# A minibinder against 2-C-methyl-D-erythritol 4-phosphate cytidylyltransferase

A phenylalanine on a largely hydrophobic helix was the landmark of this site on 2-C-methyl-D-erythritol 4-phosphate cytidylyltransferase from Pseudonocardiaceae. The structures were computed, and so was every change in binding, with nothing measured.

Target sequence: MSVIALVPVECREDGAVPGVLSAVHGEPLLVHAVRGLLESGCPDLILVLVPAHARAACVAALHDVKYAEPPARTRVRVIAGGTSRTDSVRLFLRSGDLAEDDVVLVHDPARAFTPPGPVREVVAAIRAGAPAAVPVEPVTDTIKVIDADGVVTGTRDRAGLRCVQSPRGFRAATLLAGDAPADPLAWLGGRTHTVDGHPHGMRVVTEFDVTVAAAFAADTEKSPERSPGRSTVEGSP

Starting minibinder, 75 residues: SGELRRILEKIEGHLKNIPGFPMRGQILLLAASESLIRVFERKQRNGEDTPEVRELKRMAQDHKAYAEIIIALSQ

This is the structural model for those sequences.
Amino acid sequence: MSVIALVPVECREDGAVPGVLSAVHGEPLLVHAVRGLLESGCPDLILVLVPAHARAACVAALHDVKYAEPPARTRVRVIAGGTSRTDSVRLFLRSGDLAEDDVVLVHDPARAFTPPGPVREVVAAIRAGAPAAVPVEPVTDTIKVIDADGVVTGTRDRAGLRCVQSPRGFRAATLLAGDAPADPLAWLGGRTHTVDGHPHGMRVVTEFDVTVAAAFAADTEKSPERSPGRSTVEGSP
Amino acid sequence: SGELRRILEKIEGHLKNIPGFPMRGQILLLAASESLIRVFERKQRNGEDTPEVRELKRMAQDHKAYAEIIIALSQ
């Protein structure tokens, strides 16, 4: 039984640079996301699934991560994906590279600062027999109901609502089944278990999000280790 | 510390608009300010209690206090 993390990268338009190559706290969001998965200790394999035109840029961005943390047993690979994140995951599932008792994580790289705890809890839930699991948080915004004309008709009670974070976890058998979900990234059927999410697991998209995420990133760098570590090997110009 | 100062300055820019933000945005600015206070407290405990660290911590504390007031007035 292996833990395989899929990190599907998308572009808004053909030929565009992926948004997750934008830097926060001195490194691309993609690098932060992959580092967070490595720090969880859960994945045996991390597959970054990218549009073909962006592959070289993503490989370059991840160079130090793949080589800066030996003897990490987790392998990180960048492979070509489809035209969308959903297509990229579907292409991987059709490759035949999964055993049915594997754990599959699907992680949004825009949630670049997701801490290790939620990742470990998702994996633990799958290992305990859940067919799928996902981290969630309470809804804090007011949720309005609108009609077909866009007119506000009410306010939804948010106490029973949750915001979904990532990674989404699956038993591989769930994804390989004949009745498997058409869109694994969006599937949250009645057999999906929830675990506690974390504020640092926010999606980082806008300039506001970048500002908040940079503060969270600084906080996750607790007491610095007294040793310089291996990061200096690839970070030196 | 130059990077931390830049983050604080960006938070300050957003605080100018905090009363118009949805509650989630107000809570996130509060959480960001609290995170930076913890960063500076750790620096102080680890032997980096410099005048600059004290100044930056005070800025973060002021940001937190302002966010708390706005959130309280919005409820």

That phenylalanine, target F208, lay in a helical stretch running through T211, V212, A215 and F216 to D219, flanked by loops carrying H25, T140, D141 and M202. The binder met this surface with its first and second helices and the loop between them. Each mutant carried substitutions in the binder and was compared with the working design, the best up to that point.

## R24V/L28F

R24V/L28F was predicted to impair binding and was dropped. Both positions lay in the second helix. V24 kept the backbone hydrogen bond to target D141 and added packing there, while F28 met target M202, F208 and V212 just as leucine had. The contacts did not explain the decline.

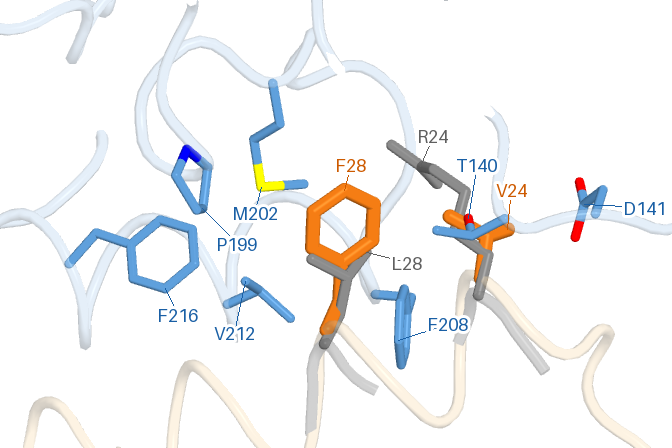
R24V and L28F near target D141, M202, F208 and V212, with old side chains gray, new ones orange and target residues blue. In every panel, a dashed line is a polar contact in that particular model; a bond that most other predictions lack is treated as absent in the text.

## H14Y/R38K

H14Y/R38K ranked better and became the working design. In the first helix, Y14 retained histidine's packing against target F208 and T211 and added a hydrogen bond to the F208 backbone. In the second, K38 still touched target D219 but lacked arginine's salt bridge. Binder S35 also lost its hydrogen bond to D219, while it and L28 gained contact with target F216. Tyrosine's longer reach plausibly helped, though the substitutions were not separated.

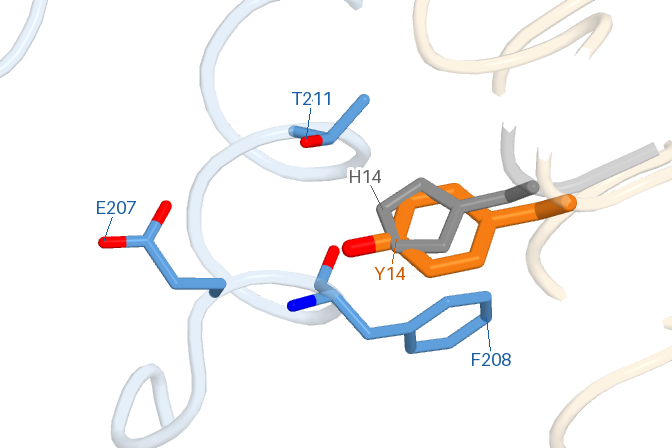
H14Y beside target E207, F208 and T211.

## Y14I/A32L

Y14I/A32L was predicted to be strongly deleterious and was discarded. No reliable bound arrangement emerged, so its contacts could not be read. Isoleucine removed the ring and hydroxyl that had faced target F208, and leucine added bulk where a small alanine had rested on target V212. Either could have unseated the binder.

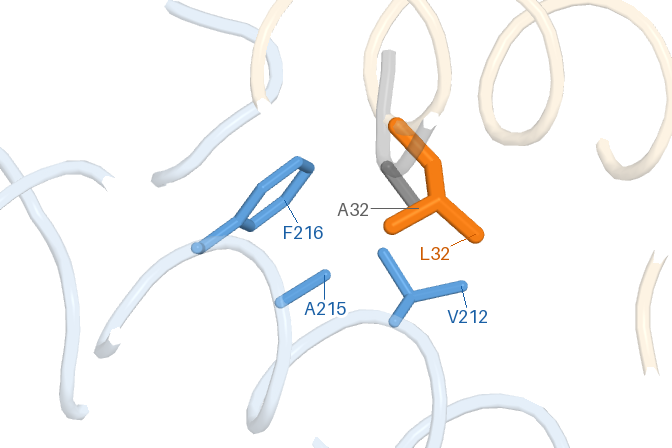
A32L with target V212, A215 and F216.

## R24S/G25Q/A31E

The prediction for R24S/G25Q/A31E was beneficial, and this second-helix mutant took over as the working design. S24 kept the backbone hydrogen bond to target D141 and added another through its side chain. Q25 packed against target F208, which glycine had only grazed, and E31 extended alanine's contact with target F216 to P199. Each added something, so none could take sole credit.

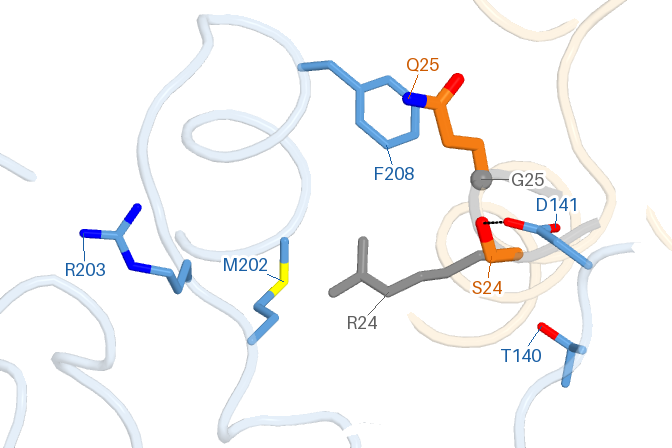
R24S and G25Q near target T140, D141 and F208.

## E3R/I27L/K38R

E3R/I27L/K38R was predicted to be neutral and was not adopted. R3, at the start of the first helix, touched target H25 without glutamate's hydrogen bond. L27, in the second helix, covered target T140 as isoleucine had, and R38 restored the salt bridge to target D219. Binder E31 gained a hydrogen bond to target H200, while S35 left F216. Gains and losses may have cancelled.

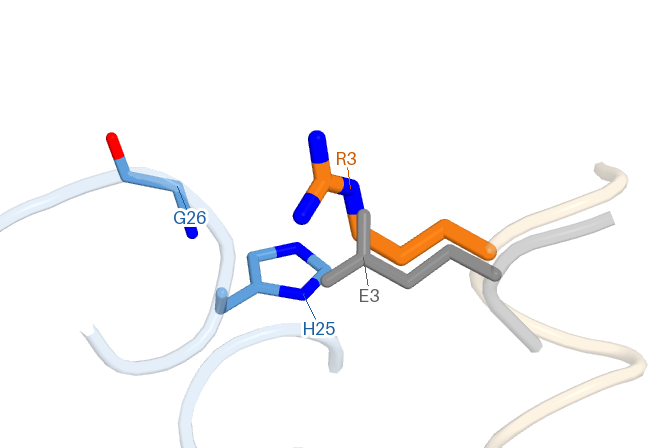
E3R next to target H25 and G26.

## E3R/Q26K/I27K

E3R/Q26K/I27K ranked about level with the working design, which stayed. R3 lost the hydrogen bond and most contact with target H25, and neither residue at binder position 26 engaged the target steadily. K27 still packed on target T140, presumably through its aliphatic stem, suggesting that this position could accept a charge.

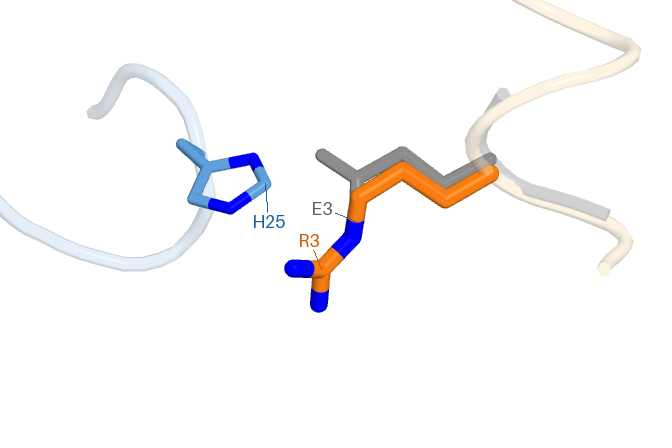
E3R and target H25.

## E3R/K38R

Predicted binding was essentially unchanged by E3R/K38R, which was set aside. R3 only brushed target H25 and G26. R38 again formed its salt bridge, and binder S35 traded contact with target F216 for a hydrogen bond to D219. These polar links brought no net gain, perhaps because they competed with water or merely offset the loss at H25.

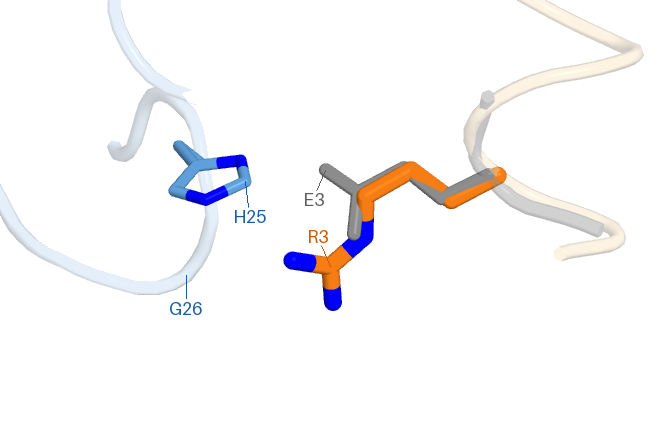
E3R alongside target H25 and G26.

## S24R/I27M/K38R

S24R/I27M/K38R ranked worse and was not kept. R24 reached target E137 with a salt bridge but gave up serine's side-chain hydrogen bond to D141. M27 made little contact with target T140, R38 paired with D219, and binder E3 and S35 lost some packing. Since K38R had appeared in neutral mutants, a looser hold on the T140–D141 loop seemed the likelier cause.

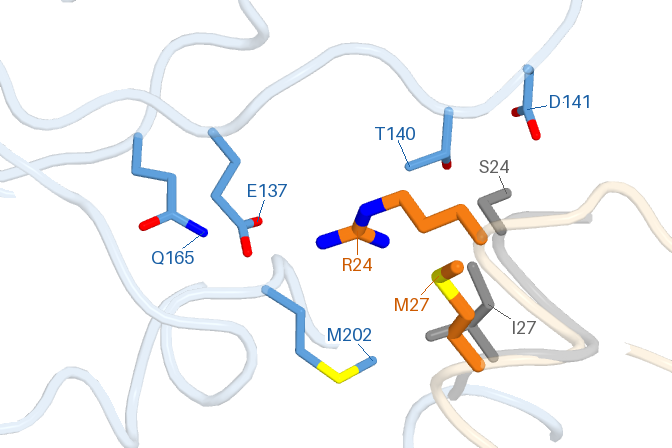
S24R and I27M near target E137, T140 and D141.

## K10L/I27M/L30A

K10L/I27M/L30A had a neutral predicted effect and was passed over. L10, in the first helix, packed against target T211, which lysine had scarcely reached, although binder E3 lost packing on target H25. Position 30 had no lasting target contact before or after. M27 maintained contact with target T140 here, pointing toward S24R as the liability in the previous mutant.

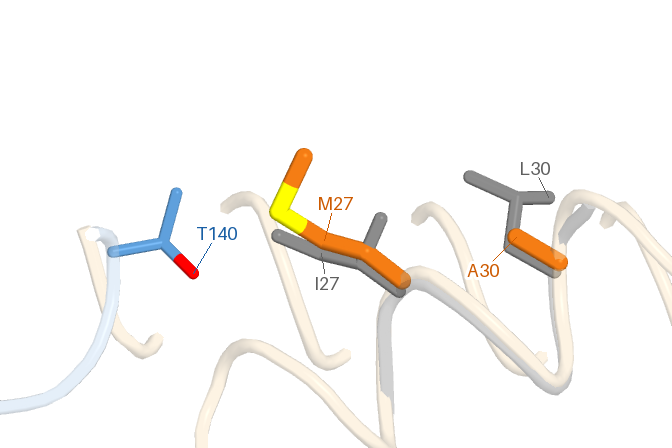
I27M and L30A with target T140.

## M23L/Q25M/N46D

M23L/Q25M/N46D, all in the second helix, was predicted to be deleterious and was dropped. M23 had packed on target T140 and made a backbone hydrogen bond to D141, whereas L23 hardly reached either. M25 preserved contact with target F208, and position 46 stayed clear of the interface. Branched leucine may have fitted the loop less well than flexible methionine.

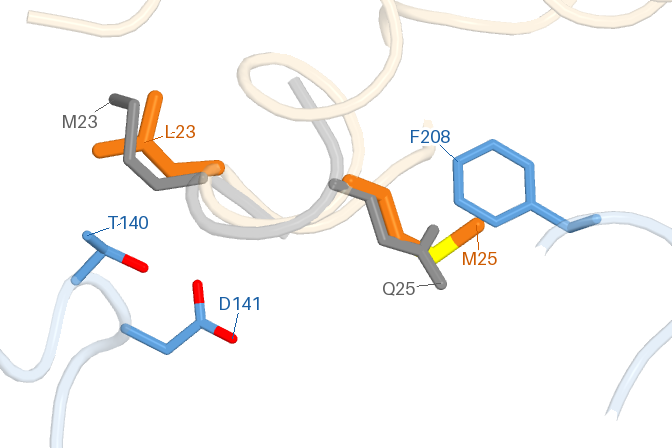
M23L and Q25M near target T140, D141 and F208.

## E12R/I27L

E12R/I27L ranked much the same as the working design and did not replace it. The charge reversal in the first helix fell at a position without steady target contact. Leucine again stood in for isoleucine against target T140, consistent with a loose shape requirement there.

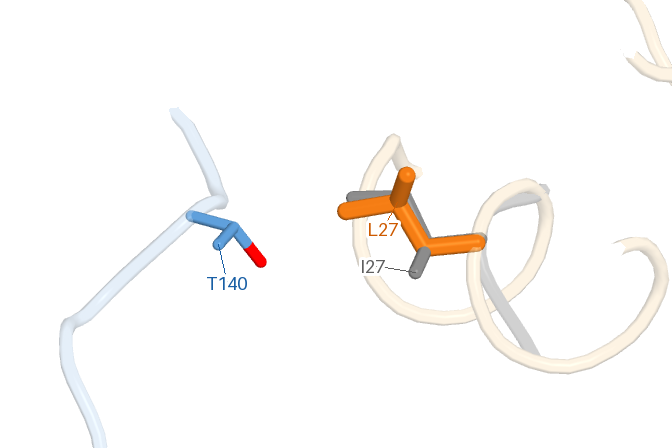
I27L beside target T140.

## S24Y/L28V/S35M

S24Y/L28V/S35M was predicted to impair binding severely and was discarded. Y24 lost the hydrogen bonds to target D141, making a backbone bond to T140 instead. The shorter V28 retained target F208 and V212 but no longer reached M202 or F216. M35 kept serine's partners, yet binder A32 and K38 lost their packing. The second helix appeared less well seated at both the loop and the hydrophobic center.

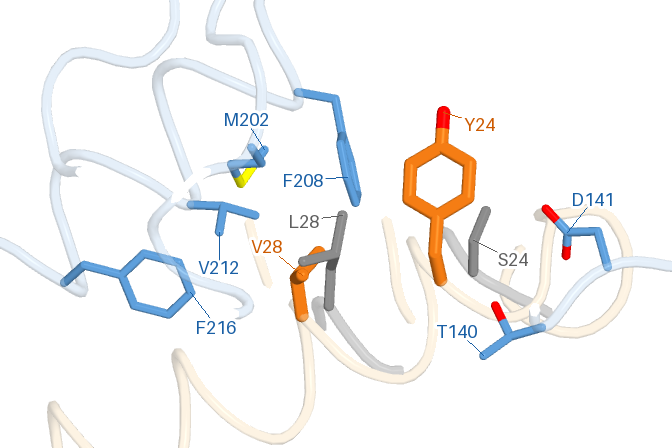
L28V and S24Y among target T140, D141, M202, F208, V212 and F216.

## I7Y/L29W

I7Y/L29W ranked far worse and went no further. I7, in the first helix, had lain against target A214 and A215, but tyrosine exchanged A215 for H25. In the second helix, W29 largely lost leucine's contact with target F208, and neighboring L28 lost it too. The large rings probably disturbed a close fit suited to aliphatic side chains.

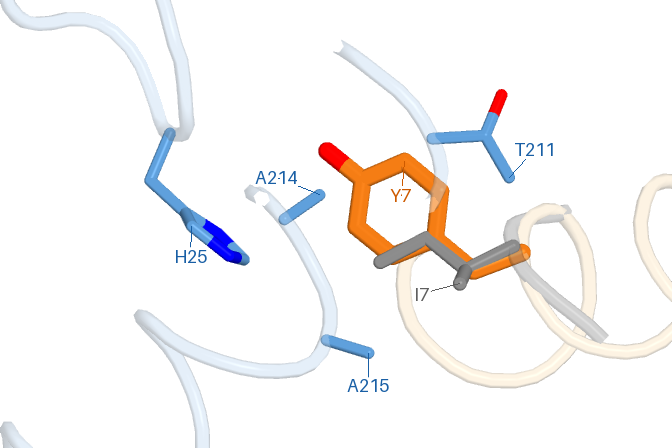
I7Y near target H25, A214 and A215.

## F21M/L36R

A deleterious effect was predicted for F21M/L36R, so the working design stood. M21, in the connecting loop, still touched target F208, though without an aromatic ring. R36 kept leucine's packing on target A215 and added hydrogen bonds to the A215 and A217 backbone. However, binder S35 and K38 lost packing on target D219, and V39 on A218, suggesting that arginine had displaced this end of the second helix.

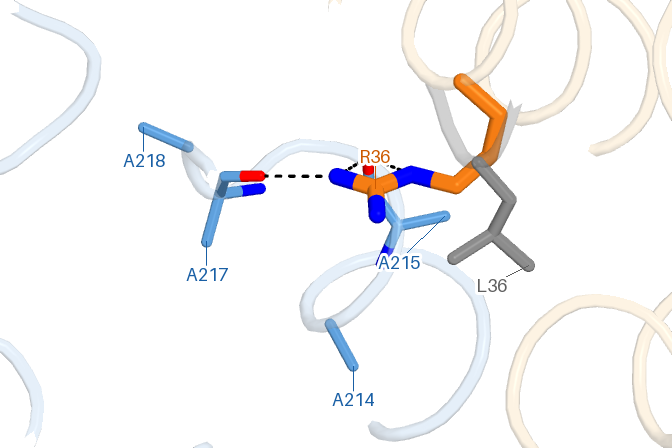
L36R by target A215, A217 and A218.

## S24H/R45A

S24H/R45A was neutral in the prediction and was not carried forward. Like serine, H24 bonded to target D141 through both backbone and side chain, and it added packing there. Position 45 had no steady target contact in either form. Binder R42 gained packing on target D219, while E3 lost it on H25. Hydrogen bonding to D141 seemed to matter more than being as small as serine.

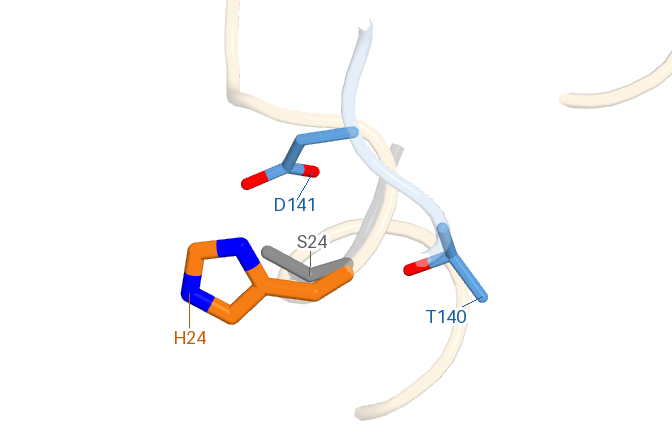
S24H with target T140 and D141.

## E3Q/Y14T/A32T

E3Q/Y14T/A32T was predicted to weaken binding greatly and was dropped. Q3 preserved the hydrogen bond to target H25 but not the packing. T14 touched target F208 but lost the backbone hydrogen bond and contact with T211. T32 only skimmed target V212, A215 and F216, although binder S35 regained its bond to D219. Positions 14 and 32 were the likely culprits, but having again changed together, they could not be judged separately.

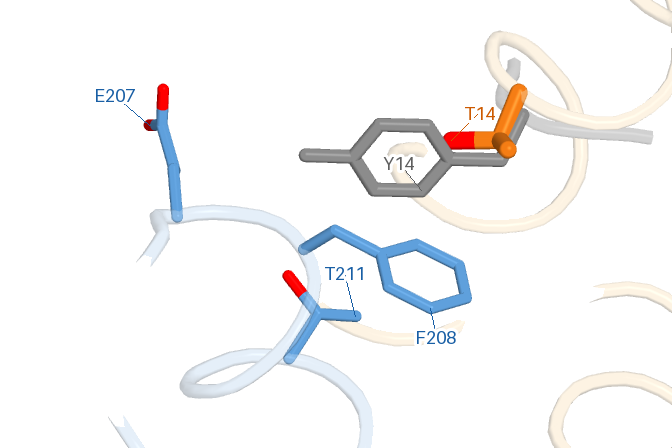
Y14T beside target E207, F208 and T211.

## The final design and the target's preferences

The best design carried H14Y/R24S/G25Q/A31E/R38K. It ranked better than the start, and its interface was predicted with confidence.

Final sequence: SGELRRILEKIEGYLKNIPGFPMSQQILLLEASESLIKVFERKQRNGEDTPEVRELKRMAQDHKAYAEIIIALSQ

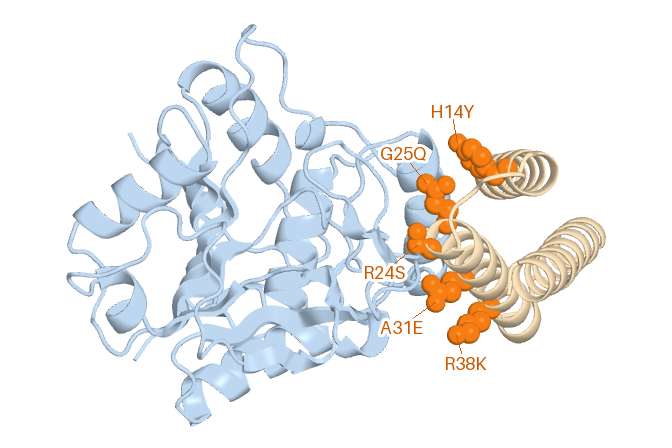
The final complex, with the target pale blue, the binder pale orange and side chains that differ from the start as orange spheres.

The predictions favored surrounding target F208 with binder Y14, F21, Q25, L28 and L29, with tyrosine also bonding to its backbone and L28 spanning M202 to F216. Along the target helix they favored aliphatic I7 and L36 and a small A32. At the T140–D141 loop they preferred M23, together with serine or histidine at position 24 to hydrogen-bond to D141.

The edges appeared more forgiving. Binder position 27 accepted leucine, methionine or lysine, position 3 accepted arginine, and position 38 took either basic residue near target D219, where R42 supplied a salt bridge. The substitutions to avoid, all inferred from combined mutants, were large rings at 7 or 29, shorter side chains at 14, growth at 32, a different size at 28, and arginine at 36. Overall, the predictions favored a close hydrophobic fit over extra salt bridges.